# Antibody Fv designs against a Streptococcus NAD(P)-binding domain-containing protein

Target sequence: MKIKRLIFISSVGSLNEVTQPFSRIALAAFKKLNPGYIEMHQRLVKVIESSDFDYTIIRPGSLINADKIAYSITHRDEPFKGLFVSRKSVADFVVNIIKSPNSYIQENIGLAE

Starting Fv, with heavy (H:) and light (L:) chains numbered sequentially and target residues left unprefixed below: VH: EVQLQESGAELMKPGASVKISCKATGYIDDIDLVEWIKQRPGHSLEWIGEIFDADDEIYYNEKVKGKVTFTADASSNTAYMQLSSLTSEDSAVYYCARATIFGYYWGQGTTLTVSS VL: DIELTQSPATLSVTPGDSVSLSCRASQSLGGLYHWYQQKSHESPRLLIKYLLSFLSGIPSRFSGSGSGTDFTLSINSVETEDFGVYFCQQAYADPYTFGGGTKLDIK

Structure prediction before any mutation:
């Protein structure tokens, strides 16, 4: 059985892409409370990006429960933009990929407001 | 509340070295980012670099590489910046700033005067 | 290094006026910037950070806007305590450079 399309939800910080001092502090606090979590995502991202899957990796910021759908996209080689993103915004982005399956092929996308 | 106290003003001769301290009082979490900023009279602020204790990482502005050395003493909550081979270009006010999960704090500044 | 250009260099106003201070970056910052206030003989004070409201005690008359390369700090109804020098700083990539500053003076 061959899987071609993969959508993987990773985490902010999995590319060492957080540069803003307050965001680095927040990420460090998260790492302290969740040992190994970011390291696991760094390893998983490396495996997926080395594959021949038609993957899209999504790196959401800190997830919140809000009705607003609003976000900015950060590309793989950019500093991460934003801090929070609603769960509805992440779901909306995933649904848009499902509706347009050839969008964001082999891309790693940061998602935050 | 966190307060940052820098060492007092320094009058130095060219070629000497100086070590500026930045002591935090009040509650500081283990997660502490210390930045150093230079301001010459009539000039803008210049980022010298930072030490991020949580990751044991030190970053210097390339323009000051070899001029400055950052150290820290966790037991006293004190960060240090040493400047070597002083010239008149090093005459400035030097600020430390510290970011924590609770806020962003600045020292009062240390005035360094290098004069022959 | 990313260059930040602030304008005007000096802005003379009467208390009660509303003003806007401009900062332009040499490349897009994606919103990764800060604004600082520095009064005479004092340390800089963070006014607006890019990412998050944190408890800094910033009066509501201050606001920031802009995107890409152009950023604005606005002060609605300047008070006498607002006079001083304002700096922008990019937080995109080290070295985290500052603009040259805008001096807000009493007219």
């Amino acid at each position: 059985m061959k899987i071609k399309r993969l959508i993987f939800i990773s985490s902010v910080g999995s590319l060492n892409e957080v540069t803003q001092p307050f965001s680095r502090i927040a990420l460090a606090a998260f790492k302290k409370l969740n040992p190994g979590y970011i390291e696991m995502h760094q390893r998983l991202v490396k495996v997926i990006e080395s594959s021949d899957f038609d993957y899209t990796i999504i790196r959401p910021g800190s997830l919140i429960n809000a009705d607003k759908i609003a976000y900015s996209i950060t590309h793989r080689d950019e500093p991460f933009k934003g801090l929070f993103v609603s769960r509805k915004s992440v779901a909306d982005f995933v649904v848009n990929i499902i509706k347009s399956p050839n969008s964001y092929i082999q891309e790693n996308i940061g998602l935050a407001e | 509340e966190v307060q940052l106290q820098e060492s007092g003003a320094e009058l130095m001769k060219p070629g000497a070295s100086v070590k500026i301290s930045c002591k935090a009082t009040g509650y500081i979490d283990d997660i502490d980012l210390v930045e150093w900023i230079k301001q010459r009279p009539g000039h803008s602020l210049e980022w010298i670099g930072e030490i991020f204790d949580a990751d044991d990482e030190i970053y210097y502005n390339e323009k000051v590489k070899g001029k400055v050395t950052f150290t820290a003493d966790a037991s006293s909550n004190t960060a240090y910046m040493q400047l070597s081979s002083l010239t008149s270009e090093d005459s400035a006010v030097y600020y430390c700033a510290r970011a924590t999960i609770f806020g962003y704090y600045w020292g009062q500044g240390t005035t360094l005067t290098v004069s022959s | 290094d990313i260059e930040l250009t602030q304008s005007p260099a000096t802005l003379s106003v009467t208390p009660g006026d509303s003003v806007s201070l401009s900062c332009r970056a040499s490349q897009s910052l994606g919103g990764l910037y800060h604004w600082y206030q520095q009064k005479s003989h004092e340390s800089p004070r963070l006014l607006i950070k890019y990412l998050l409201s944190f408890l800094s005690g910033i009066p509501s008359r201050f606001s920031g806007s802009g995107s890409g390369t152009d950023f604005t700090l606005s002060i609605n109804s300047v008070e006498t305590e607002d006079f001083g020098v304002y700096f922008c700083q990019q937080a995109y990539a080290d070295p985290y450079t500052f603009g040259g500053g805008t001096k807000l003076d009493i007219k």

All structures and all effects on binding described here are computed, not measured.

## The target helix and neighbouring loops

Candidate 1, H:Ala99Leu/L:Leu32Phe, is predicted to bind more tightly than the starting design. In CDR-H3, H:Ala99 only grazes Ile25, whereas leucine reaches Pro21, Phe22 and Ile25, a nonpolar patch on the target helix. In CDR-L1, L:Phe32 keeps the contact with Gln20 and trades Pro79 for Lys81 and Gly82. The added packing plausibly outweighs the loss of hydrogen bonds to Thr19 and Gln20. Both mutations are carried forward.

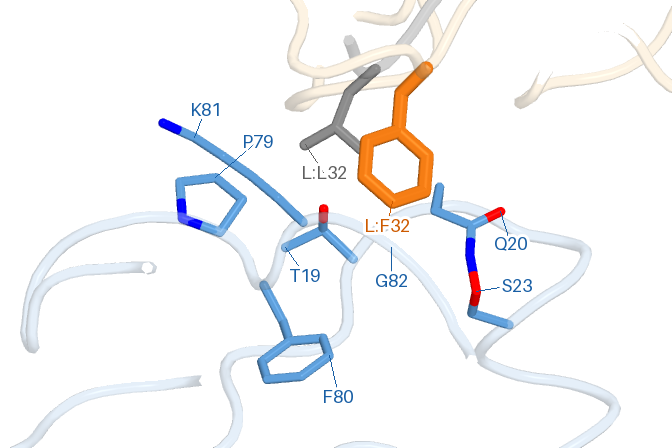
L:Leu32Phe near Gln20, Pro79, Lys81 and Gly82, with the old side chain gray, the new one orange and target residues blue. Dashes in these pictures mark polar contacts in a single prediction; the description keeps to bonds found in a majority of the models.

Candidate 2, H:Phe52Asn/L:Gly30Ser, ranks far worse than the best design so far. H:Phe52 in CDR-H2 lies against Arg24, Ile25 and Ala28, while L:Gly30 has no persistent target contact. A small polar amide is probably a poor substitute for the ring, but the variant cannot be placed reliably, so its contacts are unknown. Neither mutation is kept.

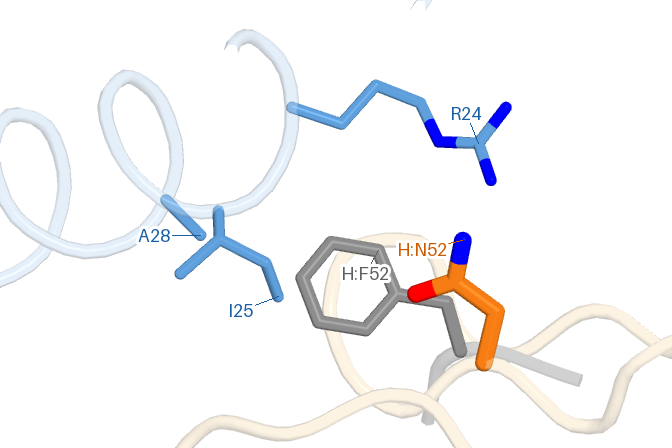
H:Phe52Asn with Arg24, Ile25 and Ala28.

With H:Phe52Asp/L:Tyr92Lys, candidate 3, predicted affinity decreases sharply, and the pair is discarded. The binding mode is again uncertain. Aspartate removes the same ring from the helix, and lysine puts a positive charge where L:Tyr92 in CDR-L3 rests on Lys81. Either could be costly, although the two polar replacements together suggest that H:52 needs nonpolar bulk.

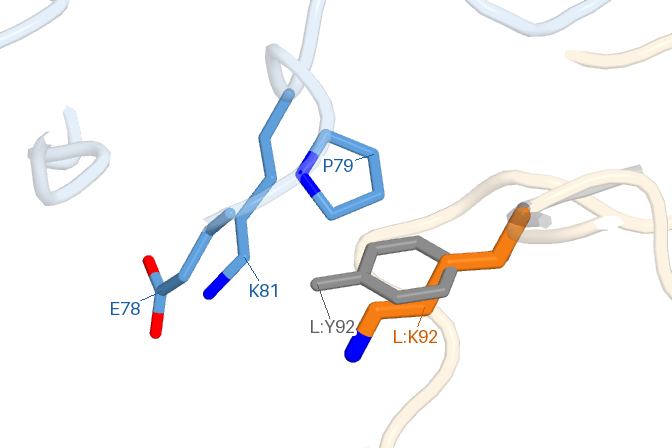
L:Tyr92Lys, overlaid on the earlier design's pose, with Glu78, Pro79 and Lys81.

## Along the helix from Lys31 to Phe22

Candidate 4, H:Ile31Leu/H:Asp55Glu, is predicted to improve binding and becomes the best design so far. In CDR-H1, H:Leu31 stays on Ala28 and Ala29 but gives up Ile25. In CDR-H2, H:Asp55 scarcely reaches Lys31, while glutamate, one methylene longer, forms a salt bridge with it and packs against Ala28. This ion pair is the likelier source of the gain, though the mutations are not tested separately.

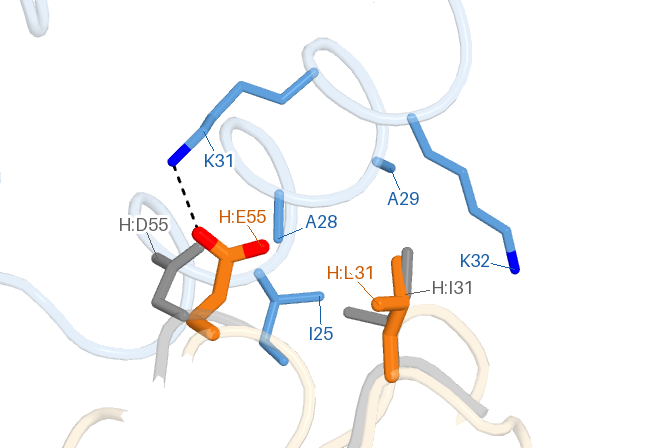
H:Ile31Leu and H:Asp55Glu with Ile25, Ala28, Ala29 and Lys31.

Predicted affinity increases with candidate 5, H:Ile101Leu/L:Ala91Asp, and both mutations are retained. H:Ile101 touches only Ile25, but leucine, which branches farther from the backbone, also covers Phe22 and Ala26. L:Ala91 makes glancing contact with Gln20 and Pro21, whereas L:Asp91 hydrogen-bonds to Gln20 through its backbone, so its charge has no evident role. Elsewhere, L:Tyr50 gains a hydrogen bond to the Gly82 backbone, and L:Phe54 meets Phe22 as L:His34 and L:Lys49 leave it.

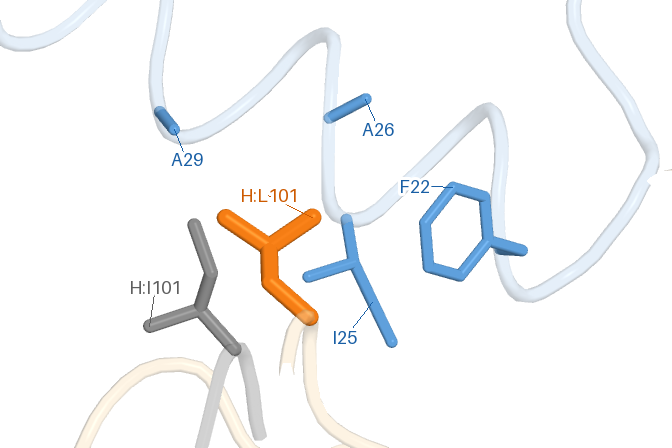
H:Ile101Leu with Phe22, Ile25 and Ala26.

## The Pro79 loop and the charged edge of the helix

Candidate 6, L:Leu52Ser/L:Tyr92Leu, is predicted to bind more weakly and is set aside. Serine in CDR-L2 loses the contact that L:Leu52 makes with Phe22. L:Leu92 keeps the tyrosine's contact with Pro79 and adds Lys81 and a backbone hydrogen bond to Thr19, but the bonds from L:Tyr50 to Gly82 and L:Asp91 to Gln20 disappear. The new contacts apparently do not make up for these losses.

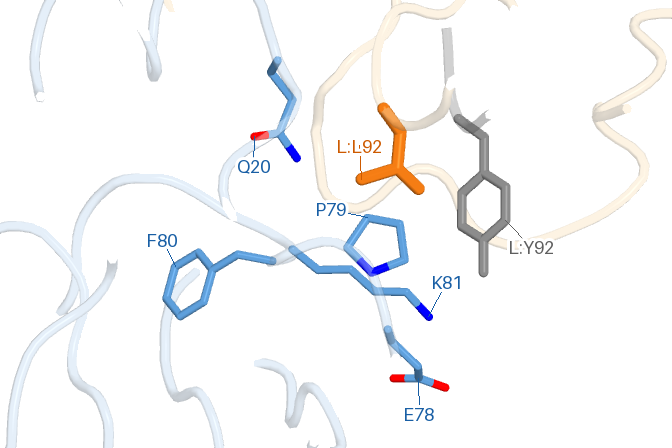
L:Tyr92Leu with Gln20, Pro79 and Lys81.

Candidate 7, H:Glu55Tyr/L:Tyr92Trp, ranks worse and is not kept. H:Tyr55 still lies against Ala28 and hydrogen-bonds to its backbone, but cannot form the salt bridge with Lys31. L:Trp92 contacts Pro79 as tyrosine does, gaining no partner from its larger ring. Loss of the ion pair is the simplest explanation.

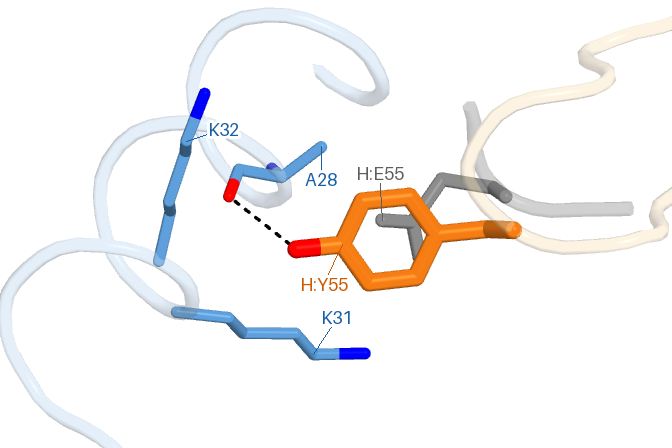
H:Glu55Tyr with Ala28, Lys31 and Lys32.

H:Glu55Asp/H:Thr100Val, candidate 8, is predicted to impair binding and is dropped. Restoring aspartate preserves the charge but leaves only marginal contact with Arg24, Ala28 and Lys31, and no salt bridge. Threonine and valine at H:100 both merely brush Phe22 and Ile25. Together with candidate 4, this suggests that reach matters as well as charge at H:55.

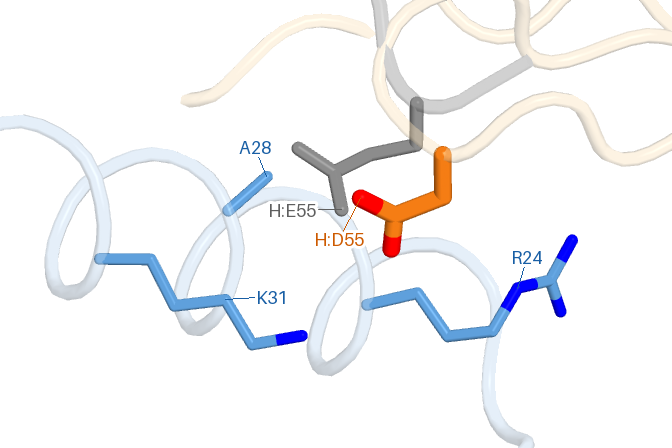
H:Glu55Asp with Arg24, Ala28 and Lys31.

Candidate 9, H:Leu33Glu/H:Glu55Trp, is predicted to bind much more weakly, so neither mutation is adopted. H:Glu33 in CDR-H1 meets Pro21 and Ile25 as leucine does, but a carboxylate on this nonpolar surface probably sheds water with little compensation. H:Trp55 leans on Arg24, abandoning both Ala28 and the Lys31 salt bridge. H:Phe52 also loses its hold on Ala28.

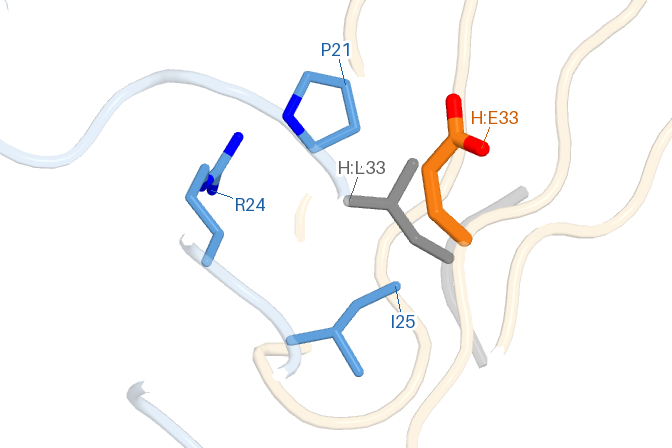
H:Leu33Glu with Pro21, Arg24 and Ile25.

## Around Pro21 and Phe22

Candidate 10, H:Phe102Glu/L:Leu52Ser, leaves predicted affinity essentially unchanged and is not carried forward. Neither side chain at H:102 engages the target consistently, and L:Ser52 again loses contact with Phe22. Unless the two effects cancel, that contact is dispensable, which points to L:Tyr92Leu as the more probable liability in candidate 6.

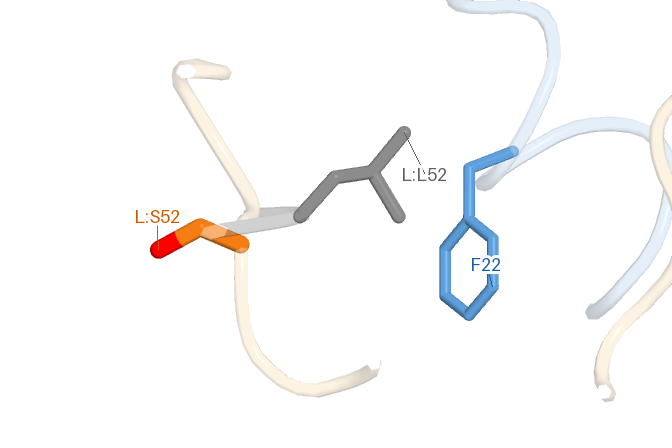
L:Leu52Ser with Phe22.

For candidate 11, L:Phe32Leu/L:Asp91Glu, predicted affinity decreases, and the existing residues stay. L:Phe32 here spans Gln20, Pro79 and Lys81, but leucine falls short of Lys81. L:Glu91 packs against Pro21 and lacks the backbone hydrogen bond to Gln20. A new bond from L:Tyr96 to the Thr19 backbone seems insufficient to offset these changes.

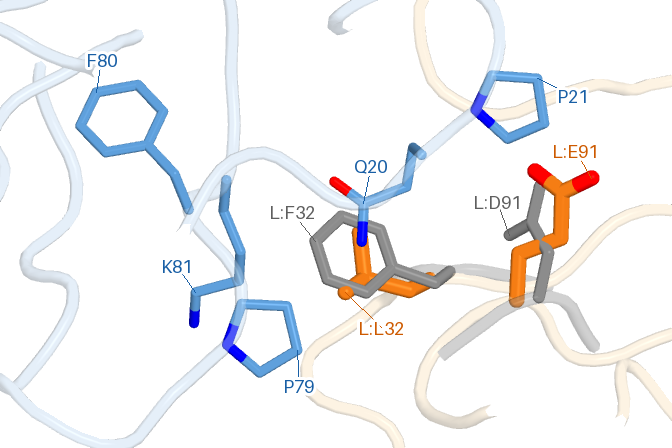
L:Phe32Leu and L:Asp91Glu with Gln20, Pro21, Pro79 and Lys81.

Candidate 12, H:Leu99Lys/L:Gly30Asp, ranks worse and is discarded. H:Lys99 keeps Pro21 and Phe22 but loses Ile25, and brings a charge into a hydrophobic patch, a likely penalty. L:Asp30 lies against Lys81, which glycine hardly touches, yet forms no salt bridge. L:Phe54 also leaves Phe22, and L:Tyr50 loses its bond to Gly82.

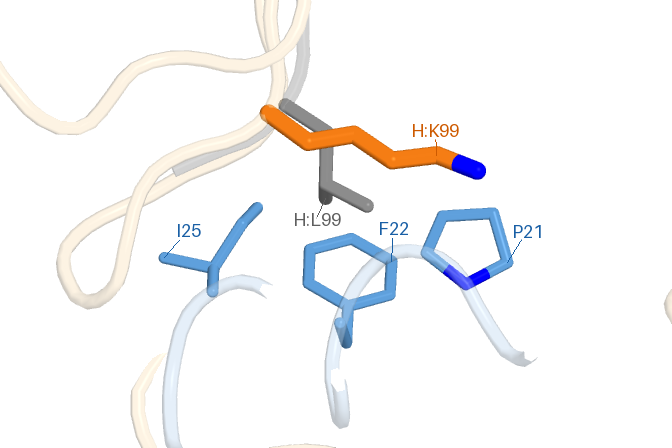
H:Leu99Lys with Pro21, Phe22 and Ile25.

## Arg24 and the loops at Thr19 and Pro79

Candidate 13, H:Leu33Ile/L:Asp94Pro, is predicted to bind more tightly and becomes the best design so far. Isoleucine preserves the leucine's nonpolar contacts with Pro21 and Ile25 and adds Arg24. In CDR-L3, L:Pro94 rests on Thr19, where aspartate has no lasting contact, and may also stiffen the loop. H:Leu31 gains Lys32 and H:Tyr59 gains Arg24. A hydrogen bond between the backbones of L:Gly30 and Gly82 appears, while those from L:Tyr50 and L:Asp91 are lost, so the benefit may be spread across the interface.

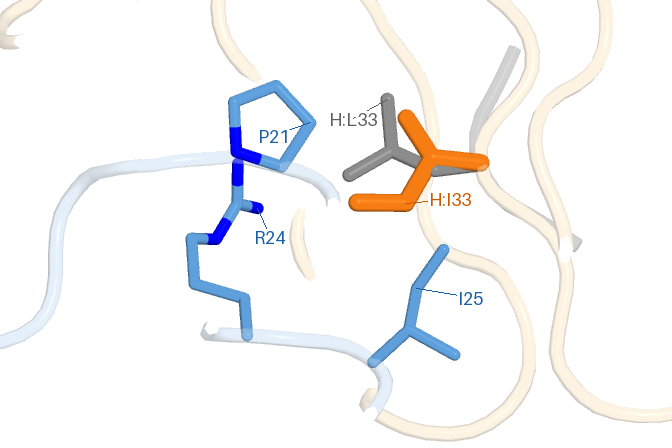
H:Leu33Ile with Pro21, Arg24 and Ile25.

Candidate 14, H:Tyr104Val/L:Tyr92Leu, is predicted to impair binding and is not retained. H:Val104 reaches Phe22, which the tyrosine does not in this design, but H:Leu99 loses Ile25 and H:Leu101 loses Phe22. L:Leu92 maintains backbone hydrogen bonds to Thr19 and Gln20 and packing on Pro79 and Lys81, yet lacks the hydroxyl with which tyrosine bonds to the Pro79 backbone. The bond between L:Gly30 and Gly82 also goes. Either mutation could be responsible.

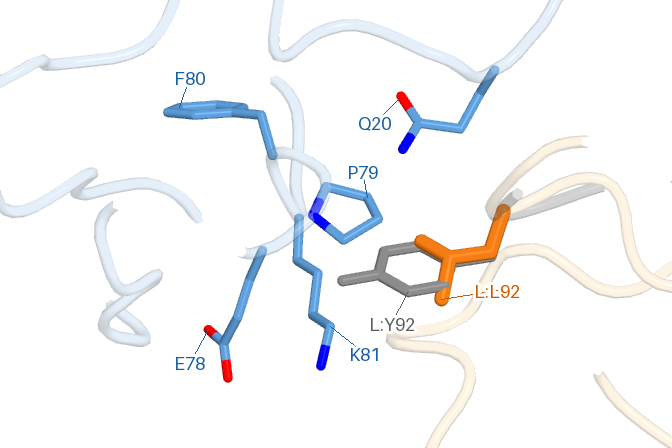
L:Tyr92Leu with Gln20, Pro79, Phe80 and Lys81.

With L:Phe32Val/L:Tyr92Trp, candidate 15, predicted affinity decreases, and the pair is set aside. The small L:Val32 touches Lys81 in place of Gln20 and Gly82. L:Trp92 still covers Pro79 and Lys81 but loses the hydrogen bonds to Gln20 and the Pro79 backbone. L:Pro94 also leaves Thr19. Both side chains appear to fit the target loops less well than those they replace.

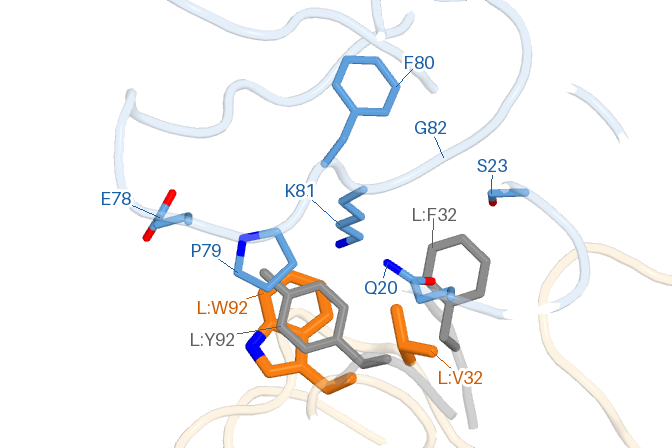
L:Tyr92Trp and L:Phe32Val with Gln20, Pro79, Lys81 and Gly82.

## The complete interface

Candidate 13 is the best design overall. It ranks far better than the starting Fv, and its interface is modelled with confidence. It carries H:Ile31Leu/H:Leu33Ile/H:Asp55Glu/H:Ala99Leu/H:Ile101Leu and L:Leu32Phe/L:Ala91Asp/L:Asp94Pro.

Final sequence: VH: EVQLQESGAELMKPGASVKISCKATGYIDDLDIVEWIKQRPGHSLEWIGEIFDAEDEIYYNEKVKGKVTFTADASSNTAYMQLSSLTSEDSAVYYCARLTLFGYYWGQGTTLTVSS VL: DIELTQSPATLSVTPGDSVSLSCRASQSLGGFYHWYQQKSHESPRLLIKYLLSFLSGIPSRFSGSGSGTDFTLSINSVETEDFGVYFCQQDYAPPYTFGGGTKLDIK

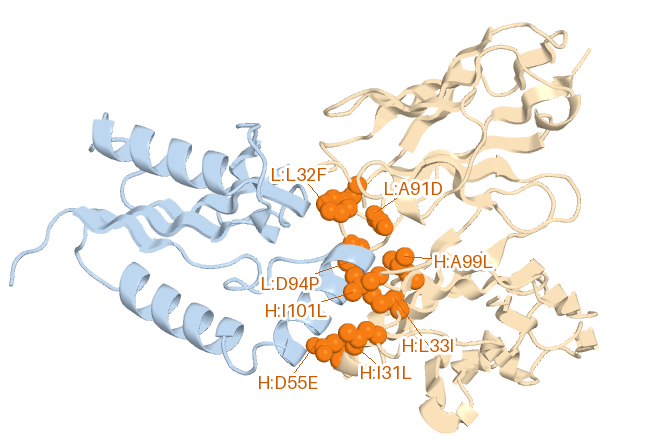
The final complex, with the target pale blue, the binder pale orange and side chains that differ from the start shown as orange spheres.

Because every candidate changes a pair of residues, preferences at single positions are inferences. On the helix, the predictions favor nonpolar cover for Pro21, Phe22, Ile25, Ala26, Ala28 and Ala29, supplied by leucines at H:31, H:99 and H:101, isoleucine at H:33 and phenylalanine at H:52. Beside this patch they favor acidic side chains long enough to reach the target's positive charges: H:Glu55 pairs with Lys31, while the unvaried H:Glu50 and H:Glu57 pair with Arg24.

At the loops containing Thr19, Gln20 and Pro79 to Gly82, the predictions favor close packing and backbone hydrogen bonds, with phenylalanine at L:32, tyrosine at L:92, proline at L:94 and glycine at L:30. Aspartate is preferred at L:91, although the contacts do not clearly show why. H:102 and L:52 appear tolerant of change.

The predictions argue against charged or small polar residues at H:33, H:52 and H:99, a shorter or aromatic side chain at H:55, smaller residues at L:32, and leucine, lysine or tryptophan in place of L:Tyr92.